# Designing a nanobody against RelE

The target is the translation repressor RelE from Candidatus Termititenax persephonae.

Target sequence: MPKSKPDTELLVQAQEDIRKIVNYLSEQSTLAADNFIQKVWHALDQLALFPESAPVSKNVRLSGEKYRTLVLVYNYLLFYKIHKQTVIVYRILNGKRNYGEFV

Starting nanobody, numbered sequentially along the chain: QVQLVESGGGVVQTGDSLMLSCTVSGHISSGYPVGWFRQTPRKQREFVAAISPAGSFTIYGNSVKGRFTVSRDNAKNMVYLRMNSLKPEDTAVYFCAVLFLVSVSEPTEEDAEYWGQGTQVTVSS

A model of the two together, with the target as the first chain:
């Protein structure tokens, strides 16, 4: 069986997280919003090639549910799981908040 | 400055395949995320497909999923759209553009910039 590239899906909530973050950053700096967008695209490329490249979450509950955390930029974290051959992005949240309540 | 140029359009029959090319030029060491859109007369541009900067992540519009494949060769600064099982409904001018907003459900023309001039695809019944 040839190795296949895993499918990648972003849940609706993750897409909304991105839009809210981009809106917030754009009010501060157009360059910051653009940089965040580029980092998200880079992360999607990374996960498509190397789905296990980010560590399992340090939060006890999220670790037990096998969430992985990928660091973006400006303290934002991307939370995802791997299910068979699919990477599922659940949320993108600020790492300074108590994100365990929102994942 | 970033410039995109489409090529490879033409007249084909229902059921045929066709491959479009988008040449991406500019002073950038890494690839851009690129989207394909299409437009018929009197309609807004419809999202077709998109590909991430390294080419590892792709998005397809619902009307083309399973029939079209987007790919890229960054060494050649090329993005490709392979269109299989073509239908008369696929008749349109096809454009490539750079995507600057991450919307993985369905980008719109407002999410894109640096549009090419377009290449006509006509599918006869």
């Amino acid at each position: 069986m040839p190795k296949s590239k895993p499918d990648t899906e972003l849940l609706v909530q993750a897409q909304e997280d991105i839009r809210k973050i981009v809106n917030y950053l754009s009010e501060q700096s157009t360059l910051a919003a653009d940089n965040f967008i580029q980092k998200v695209w880079h992360a999607l490329d990374q996960l498509a090639l190397f789905p296990e490249s980010a560590p399992v979450s340090k939060n006890v509950r999220l670790s037990g549910e096998k969430y992985r955390t990928l660091v973006l930029v400006y303290n934002y974290l991307l939370f995802y799981k791997i299910h068979k051959q699919t990477v599922i992005v659940y949320r993108i949240l600020n790492g300074k908040r108590n994100y365990g309540e929102f994942v | 400055q970033v410039q995109l140029v489409e090529s490879g359009g033409g007249v084909v029959q229902t059921g045929d395949s066709l491959m479009l090319s988008c040449t991406v030029s500019g002073h950038i060491s890494s690839g851009y995320p690129v989207g394909w859109f299409r437009q018929t007369p009197r309609k807004q541009r419809e999202f077709v497909a998109a590909i991430s900067p390294a080419g590892s992540f792709t998005i397809y519009g619902n009307s083309v999923k399973g029939r079209f494949t987007v790919s890229r060769d960054n060494a050649k600064n090329m993005v490709y759209l392979r269109m299989n099982s073509l239908k008369p409904e696929d008749t349109a001018v096809y454009f490539c553009a750079v995507l600057f907003l991450v919307s993985v459900s369905e980008p719109t023309e407002e999410d894109a910039e640096y549009w090419g001039q377009g290449t006509q695809v006509t599918v006869s019944s």

All structures and effects on binding described here are computed predictions, and none has been tested by experiment.

Step 1. The binder receives Ser56Ala + Phe100Arg. Ser56, in CDR2, lies against target Asp45 and Leu49 and has a backbone hydrogen bond to that aspartate, while Phe100, in CDR3, only grazes target Ile37. The pair is predicted to be helpful, and this design becomes the parent, the best so far and the base for further mutations. Ala56 and Arg100 repeat the old contacts, which leaves the gain unexplained, though the serine hydroxyl appears dispensable.

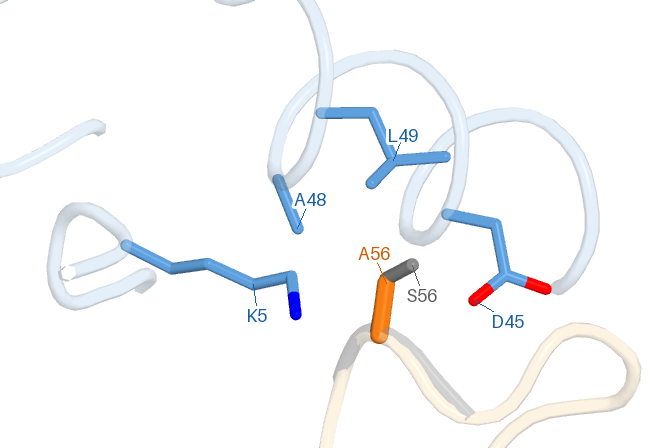
Ser56Ala, with the old side chain in gray, the new one in orange, and target Lys5, Asp45, Ala48 and Leu49 in blue. These views use one predicted model apiece and draw its polar contacts as dashes; only those that persist from model to model count as bonds in the text.

Step 2. Pro53Met + Ala54Met + Ala56Arg puts long side chains into CDR2. Pro53 rests on target Trp41 and His42, and both alanines hydrogen-bond through their backbones to target Asp45. The variant underperforms in silico and is dropped. The new residues keep the same partners, so the contacts offer no explanation; losing the rigidity of proline is one possible cost.

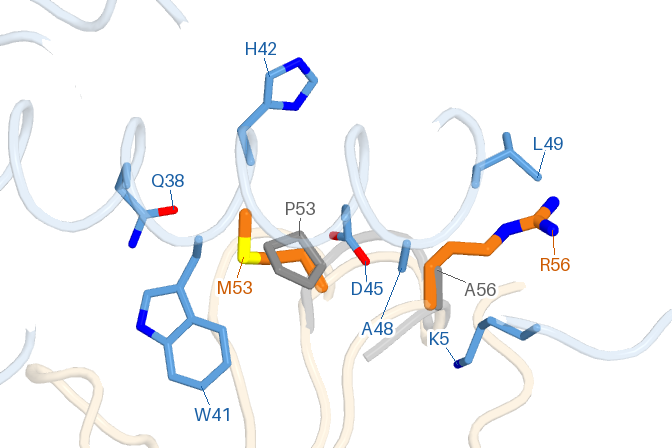
Ala56Arg + Pro53Met near target Trp41, His42, Asp45 and Leu49.

Step 3. Pro53Ser + Val102Leu changes two neighbors of target Trp41. Pro53 also touches target His42, and Val102, in CDR3, meets target Val40 and Leu44. The combination is predicted to be very harmful, so the parent stays. The variant cannot be placed reliably on RelE. A looser CDR2 or crowding by the larger leucine could be responsible.

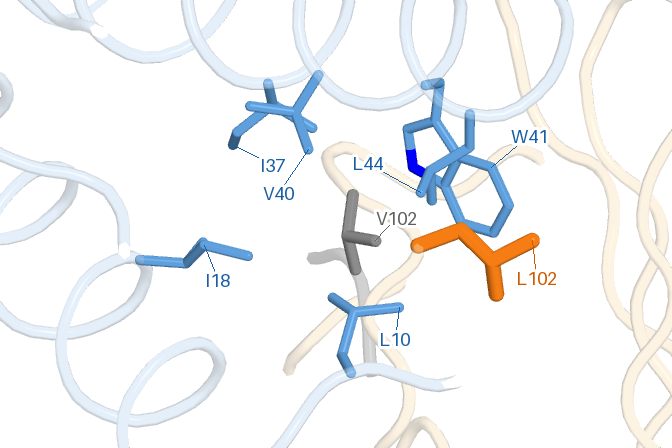
Val102Leu laid onto the parent's pose, among target Ile18, Val40, Trp41 and Leu44.

Step 4. Next comes Ser52Gly + Val104Arg. Ser52, in CDR2, touches target Trp41 and hydrogen-bonds to target Asp45, while Val104, in CDR3, lies on the target strand at Glu9 and Leu10. The pair is predicted to be harmless but no improvement, and is not kept. The binder adopts a different pose, with Gly52 brushing target Asp34 and Arg104 forming a salt bridge to target Asp45. Repulsion from nearby target Lys5 may offset that attraction.

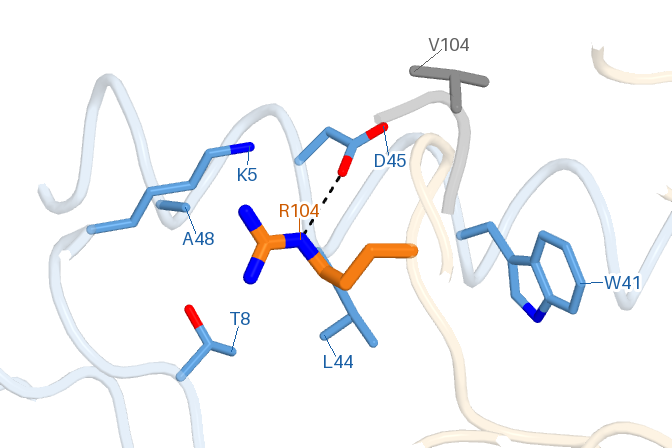
Val104Arg near target Lys5, Trp41 and Asp45, with the parent laid onto the variant's pose.

Step 5. Ala54Thr + Ala56Thr replaces the CDR2 alanines whose backbones bond to target Asp45. This design underperforms badly in silico and is discarded. No dependable pose emerges. Threonine branches at its beta carbon, right beside the backbone, and may hinder the loop's close approach to the aspartate.

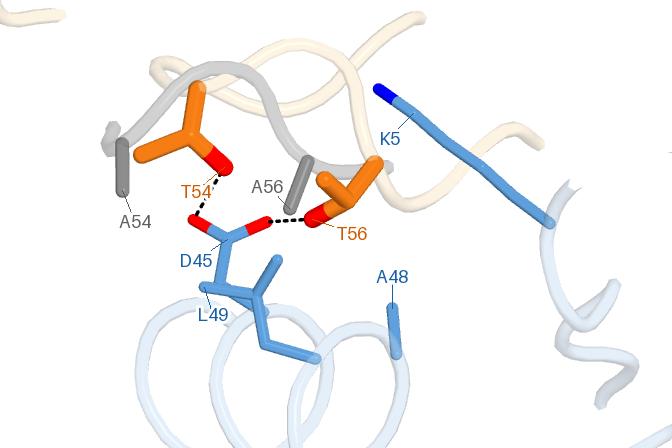
Ala54Thr + Ala56Thr beside target Lys5, Asp45, Ala48 and Leu49.

Step 6. Pro53His + Phe57Thr + Arg100Ile spans CDR2 and CDR3. Pro53 contacts target Trp41 and His42, Phe57 sits against target Thr8, Trp41 and Leu44, and Arg100 just reaches target Ile37. The set is predicted to be strongly harmful and is rejected. Its placement on the target is uncertain. Replacing two nonpolar rings beside the tryptophan with more polar residues is a plausible cause, though no mutation is isolated.

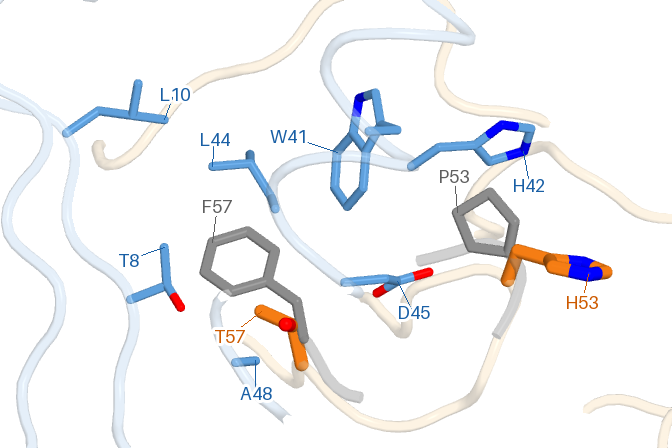
Phe57Thr + Pro53His with target Thr8, Trp41, His42 and Leu44.

Step 7. Ala56Ile + Leu101Phe adds hydrophobic bulk to both loops. Ala56 adjoins target Asp45 and Leu49, and Leu101 makes light contact with target Ile37 and Trp41. In silico the variant greatly underperforms the parent, which is retained. There is no trustworthy pose to inspect. Isoleucine shares threonine's beta branch and may be similarly awkward at position 56, but the phenylalanine could also be at fault.

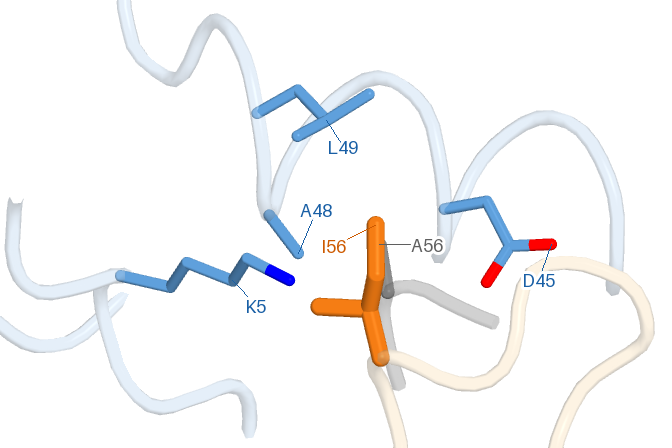
Ala56Ile facing target Lys5, Asp45, Ala48 and Leu49.

Step 8. Tyr32Lys + Ile59Asp introduces charges in CDR1 and CDR2, where neither old residue touches the target consistently. The mutations are predicted to be very harmful and are left behind. The modeled complex is too uncertain to explain why. These residues may support the shape of the binding loops, a job that needs no direct target contact.

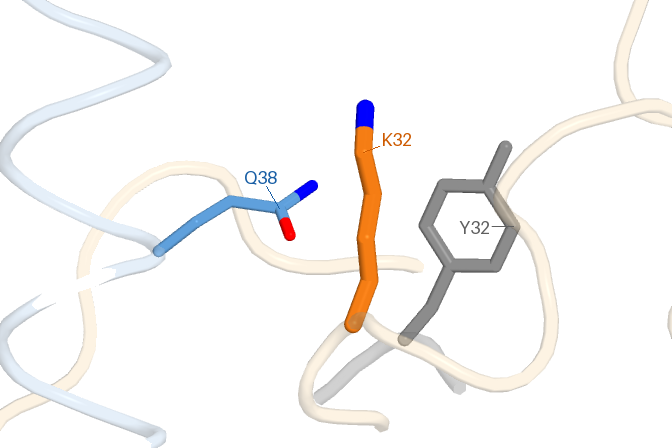
Tyr32Lys laid onto the parent's pose, near target Gln38.

Step 9. Ala56Pro is made alone, at the residue that touches target Asp45 and Leu49 and bonds to the aspartate through its backbone. It outperforms the parent in silico by a wide margin and is carried forward. Proline has no backbone NH to donate, and the pose shifts. Pro56 keeps the packing but now makes a backbone hydrogen bond to target Lys5, while the Phe57 backbone takes up target Asp45. Ala54 loses its hold on that aspartate and Pro53 leaves target His42, but Val102 gains target Val22 and Val104 gains target Trp41. A stiffer CDR2 and better seating of CDR3 may account for the gain.

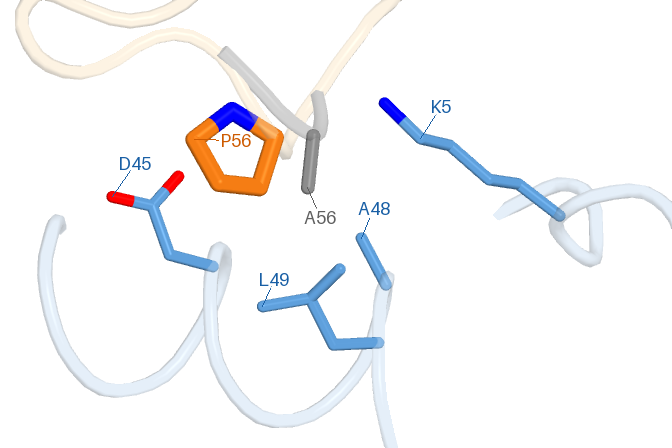
Ala56Pro beside target Lys5, Asp45, Ala48 and Leu49.

Step 10. Pro53Ser + Pro56Thr removes both CDR2 prolines. The first rests on target Trp41, and the second touches target Asp45 and Leu49 and bonds to target Lys5. The change is predicted to be severely harmful, and the prolines stay. No clear binding arrangement is found, perhaps because the loop has lost the rings that restrain its backbone.

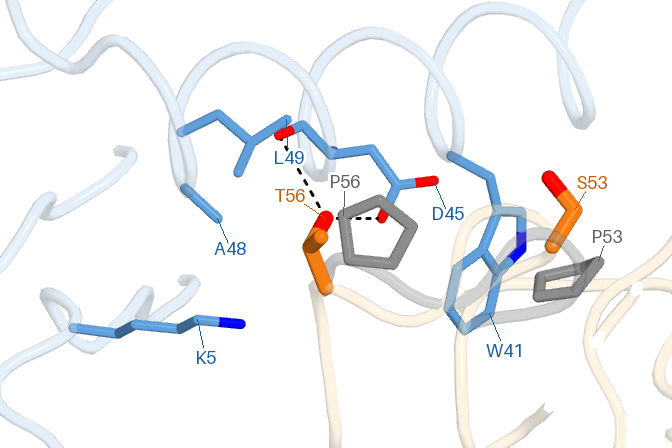
Pro53Ser + Pro56Thr with target Lys5, Trp41, Asp45 and Leu49.

Step 11. Pro33Leu + Pro56Thr + Ser103Pro alters every CDR. Pro33 lies against target Trp41, Ser103 skims the same residue, and Pro56 meets target Lys5, Asp45 and Leu49. The design underperforms heavily in silico and is set aside. Its pose is unresolved. Each mutation adds or removes a proline, so altered loop shapes are a reasonable guess.

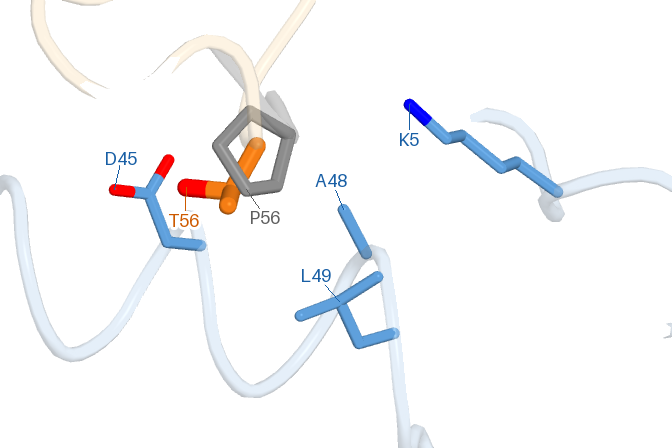
Pro56Thr laid onto the parent's pose, near target Lys5, Asp45 and Leu49.

Step 12. Leu101Val + Glu113Ala changes only CDR3. Leu101 has a backbone hydrogen bond to target Trp41, whereas Glu113 has no regular partner on the target. The pair is predicted to be highly harmful and is not adopted. Val101 touches target Ile37 without making the hydrogen bond, and Val102 loses target Val22. This suggests that CDR3 sits less well, although the two mutations cannot be separated here.

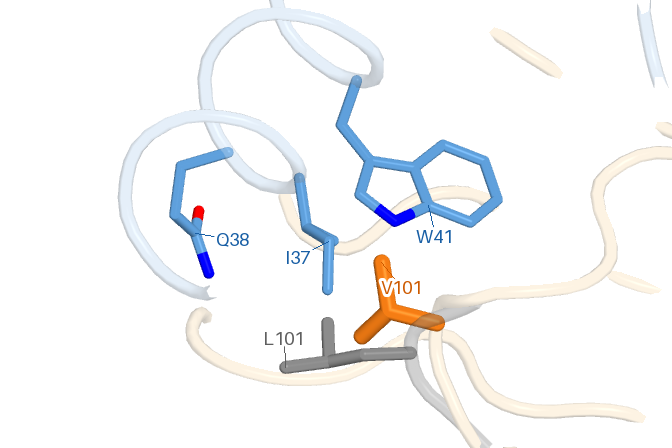
Leu101Val beside target Ile37, Gln38 and Trp41.

Step 13. Pro53Ser + Val104Thr places hydroxyl groups where Pro53 contacts target Trp41 and Val104 contacts target Trp41 and Leu44. The variant markedly underperforms in silico, leaving the parent in place. Its contacts cannot be assigned reliably. Threonine resembles valine in shape, so its polarity may be the cost on this nonpolar surface, but losing Pro53 could suffice.

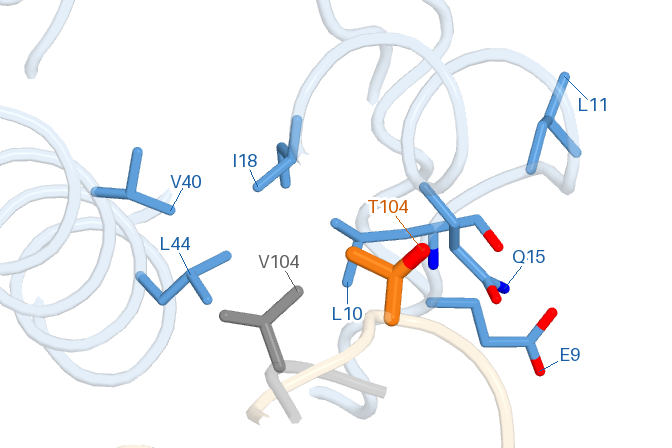
Val104Thr laid onto the parent's pose, among target Leu10, Gln15, Ile18 and Leu44.

Step 14. Pro56Thr + Phe57Tyr changes adjacent CDR2 residues. Their backbones bond to target Lys5 and Asp45 respectively, and the phenylalanine also covers target Thr8, Trp41 and Leu44. Together the mutations are predicted to be very harmful, and neither is kept. In a shifted pose, Thr56 and Ala54 hydrogen-bond to target Asp45, while Tyr57 retains most of the packing but loses the backbone bond. Leu101 and Val104 lose their interactions with target Trp41, and Val102 leaves target Val22. The new bonds to the aspartate apparently cannot repay these losses.

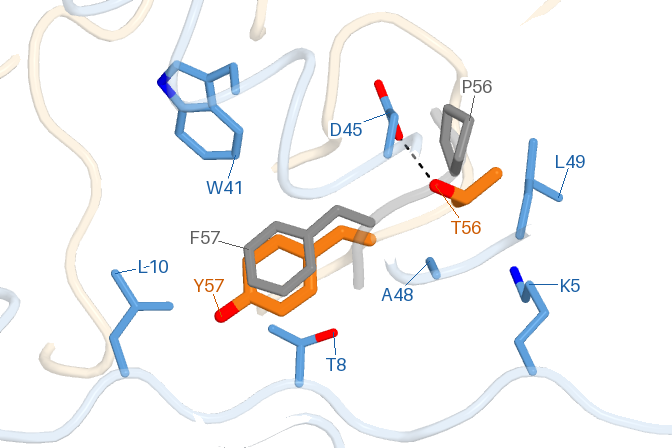
Pro56Thr + Phe57Tyr with target Lys5, Thr8, Trp41, Asp45 and Leu49.

Step 15. Ala54Arg + Val104Leu enlarges two side chains. Ala54 is in only faint contact with target Asp45, and Val104 lies on target Trp41 and Leu44. The result underperforms sharply in silico and is dropped. Arg54 hydrogen-bonds to target His42 and Leu104 reaches target Ile18, Val40 and Trp41, but binder Ser105 no longer rests against target Gln15. The leucine may displace its neighbor, though a cost from the arginine is also possible.

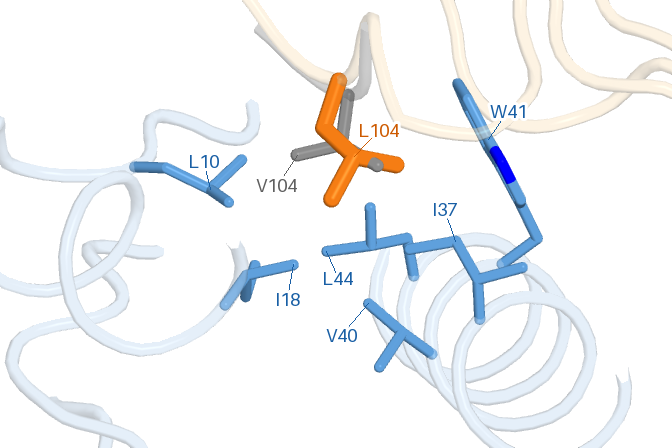
Val104Leu among target Ile18, Val40, Trp41 and Leu44.

Step 16. Leu101Val is now tested by itself, at the residue whose backbone bonds to target Trp41. It is predicted to be strongly harmful, so leucine remains. The hydrogen bond survives and Val104 even gains target Leu10, so the contacts do not account for the loss. The shorter, beta-branched valine may support CDR3 poorly. This mutation alone could explain the outcome of step 12.

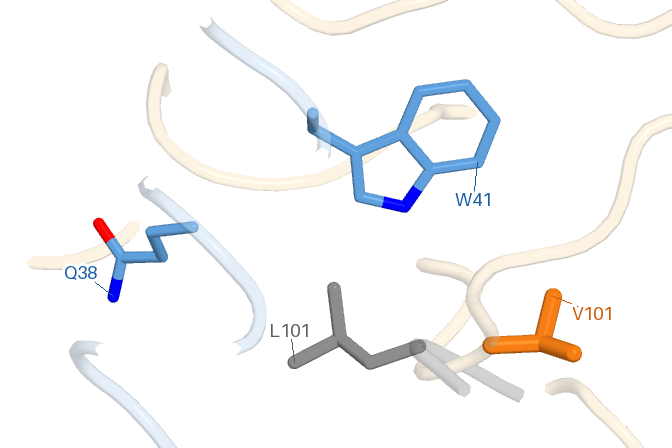
Leu101Val next to target Gln38 and Trp41.

Step 17. Val104Asn + Ser105Gly alters neighbors in CDR3. Val104 touches target Trp41 and Leu44, while Ser105 touches target Leu10 and Gln15 and hydrogen-bonds to the glutamine. This variant underperforms by a large margin in silico and is discarded. The pose shifts: Asn104 lies along target Glu9 and Leu10, bonding to the leucine's backbone, and Gly105 has no lasting contact. Ala54 replaces Phe57 in bonding to target Asp45, Pro56 gains target Ala48, and Val102 loses target Val22. The new interactions probably fail to replace the nonpolar packing and the serine's bond.

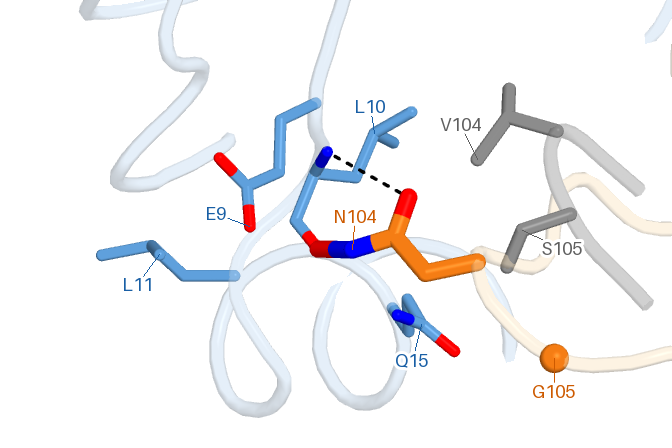
Val104Asn + Ser105Gly near target Glu9, Leu10 and Gln15, with the parent laid onto the variant's pose.

Step 18. Pro56Gln + Phe57Ile + Glu113Ala changes CDR2 and CDR3. Pro56 meets target Lys5, Asp45 and Leu49, Phe57 meets target Thr8, Trp41, Leu44 and Asp45, and Glu113 has no consistent contact. The set is predicted to be helpful and gives the new parent. The pose shifts so that the Gln56 and Ala54 backbones bond to target Asp45, with Gln56 still against target Leu49. Ile57 keeps only target Thr8 and Leu44, Tyr32 gains target Gln38, and Ala113 remains without a partner. Val102 loses target Val22, Val104 loses target Trp41, and Ser105 loses its hydrogen bond to target Gln15. The reseated CDR2 and added CDR1 contact may outweigh these losses, but no single mutation can take the credit.

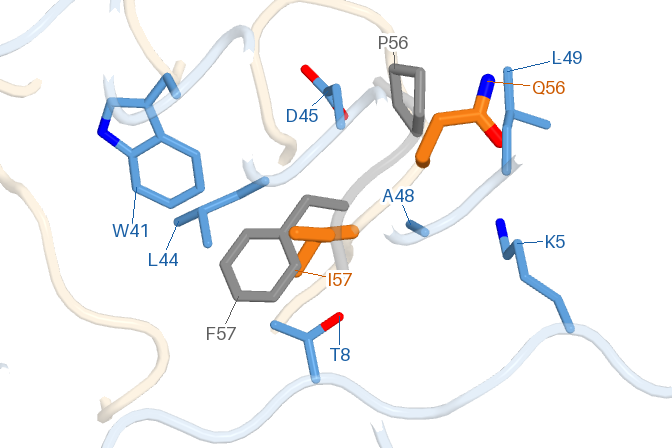
Pro56Gln + Phe57Ile with target Thr8, Trp41, Leu44, Asp45 and Leu49.

Step 19. Pro53Ser + Ala54Arg + Val102Leu changes residues that face the target's helices. Pro53 touches target Trp41, Ala54 bonds to target Asp45, and Val102 nestles among target Ile18, Ile37, Val40 and Trp41. The combination is predicted to be very harmful and is rejected. No credible pose is obtained. As in step 3, which shares two of these mutations, a loosened CDR2 or an overfilled hydrophobic site may be the cause.

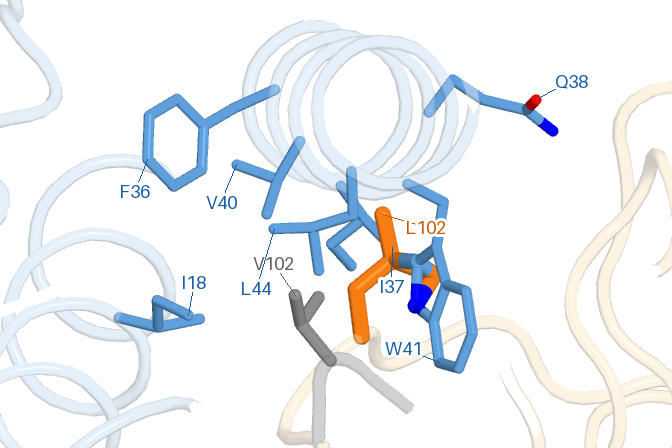
Val102Leu among target Ile18, Ile37, Val40 and Trp41.

The best design overall comes from step 18. It carries Ser56Gln + Phe57Ile + Phe100Arg + Glu113Ala relative to the starting nanobody, which it far outperforms in silico, and its interface is predicted with confidence.

Final sequence: QVQLVESGGGVVQTGDSLMLSCTVSGHISSGYPVGWFRQTPRKQREFVAAISPAGQITIYGNSVKGRFTVSRDNAKNMVYLRMNSLKPEDTAVYFCAVLRLVSVSEPTEEDAAYWGQGTQVTVSS

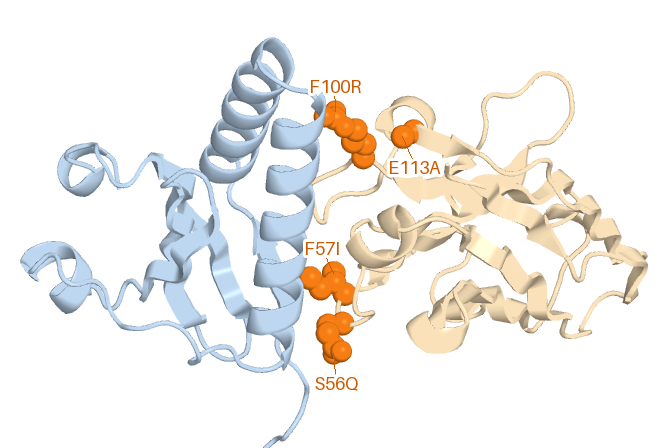
The whole final complex, with RelE in pale blue, the nanobody in pale orange, and side chains that differ from the start as orange spheres.

The predictions favor a binder that surrounds target Trp41 and offers hydrogen bonds to target Asp45. In the final model, binder Pro33, Ser52, Pro53 and Val102 enclose the tryptophan, and the Leu101 backbone bonds to it. Binder Ser52 and the backbones of Ala54 and Gln56 hold the aspartate. Binder Ile57 and Val104 cover the target strand from Thr8 to Leu10, while target Asp34 receives a hydrogen bond from Tyr32 and a salt bridge from Arg100.

In CDR2, the favored side chains are proline at 53, a small alanine at 54, and a nonpolar phenylalanine or isoleucine at 57. Position 56 does well with proline, or with glutamine in the company of Ile57 and Ala113. In CDR3, the predictions favor leucine at 101 and compact valines at 102 and 104; arginine at 104 breaks even only alongside Ser52Gly, in a different pose.

The clearest mutation to avoid is Leu101Val, which is predicted to be very harmful by itself. Designs also underperform whenever they replace Pro53, enlarge Ala54 or Val102, or put beta-branched threonine or isoleucine at 56, as does the one with charges at 32 and 59. Those warnings come from combined mutations, so they are less certain for any single position.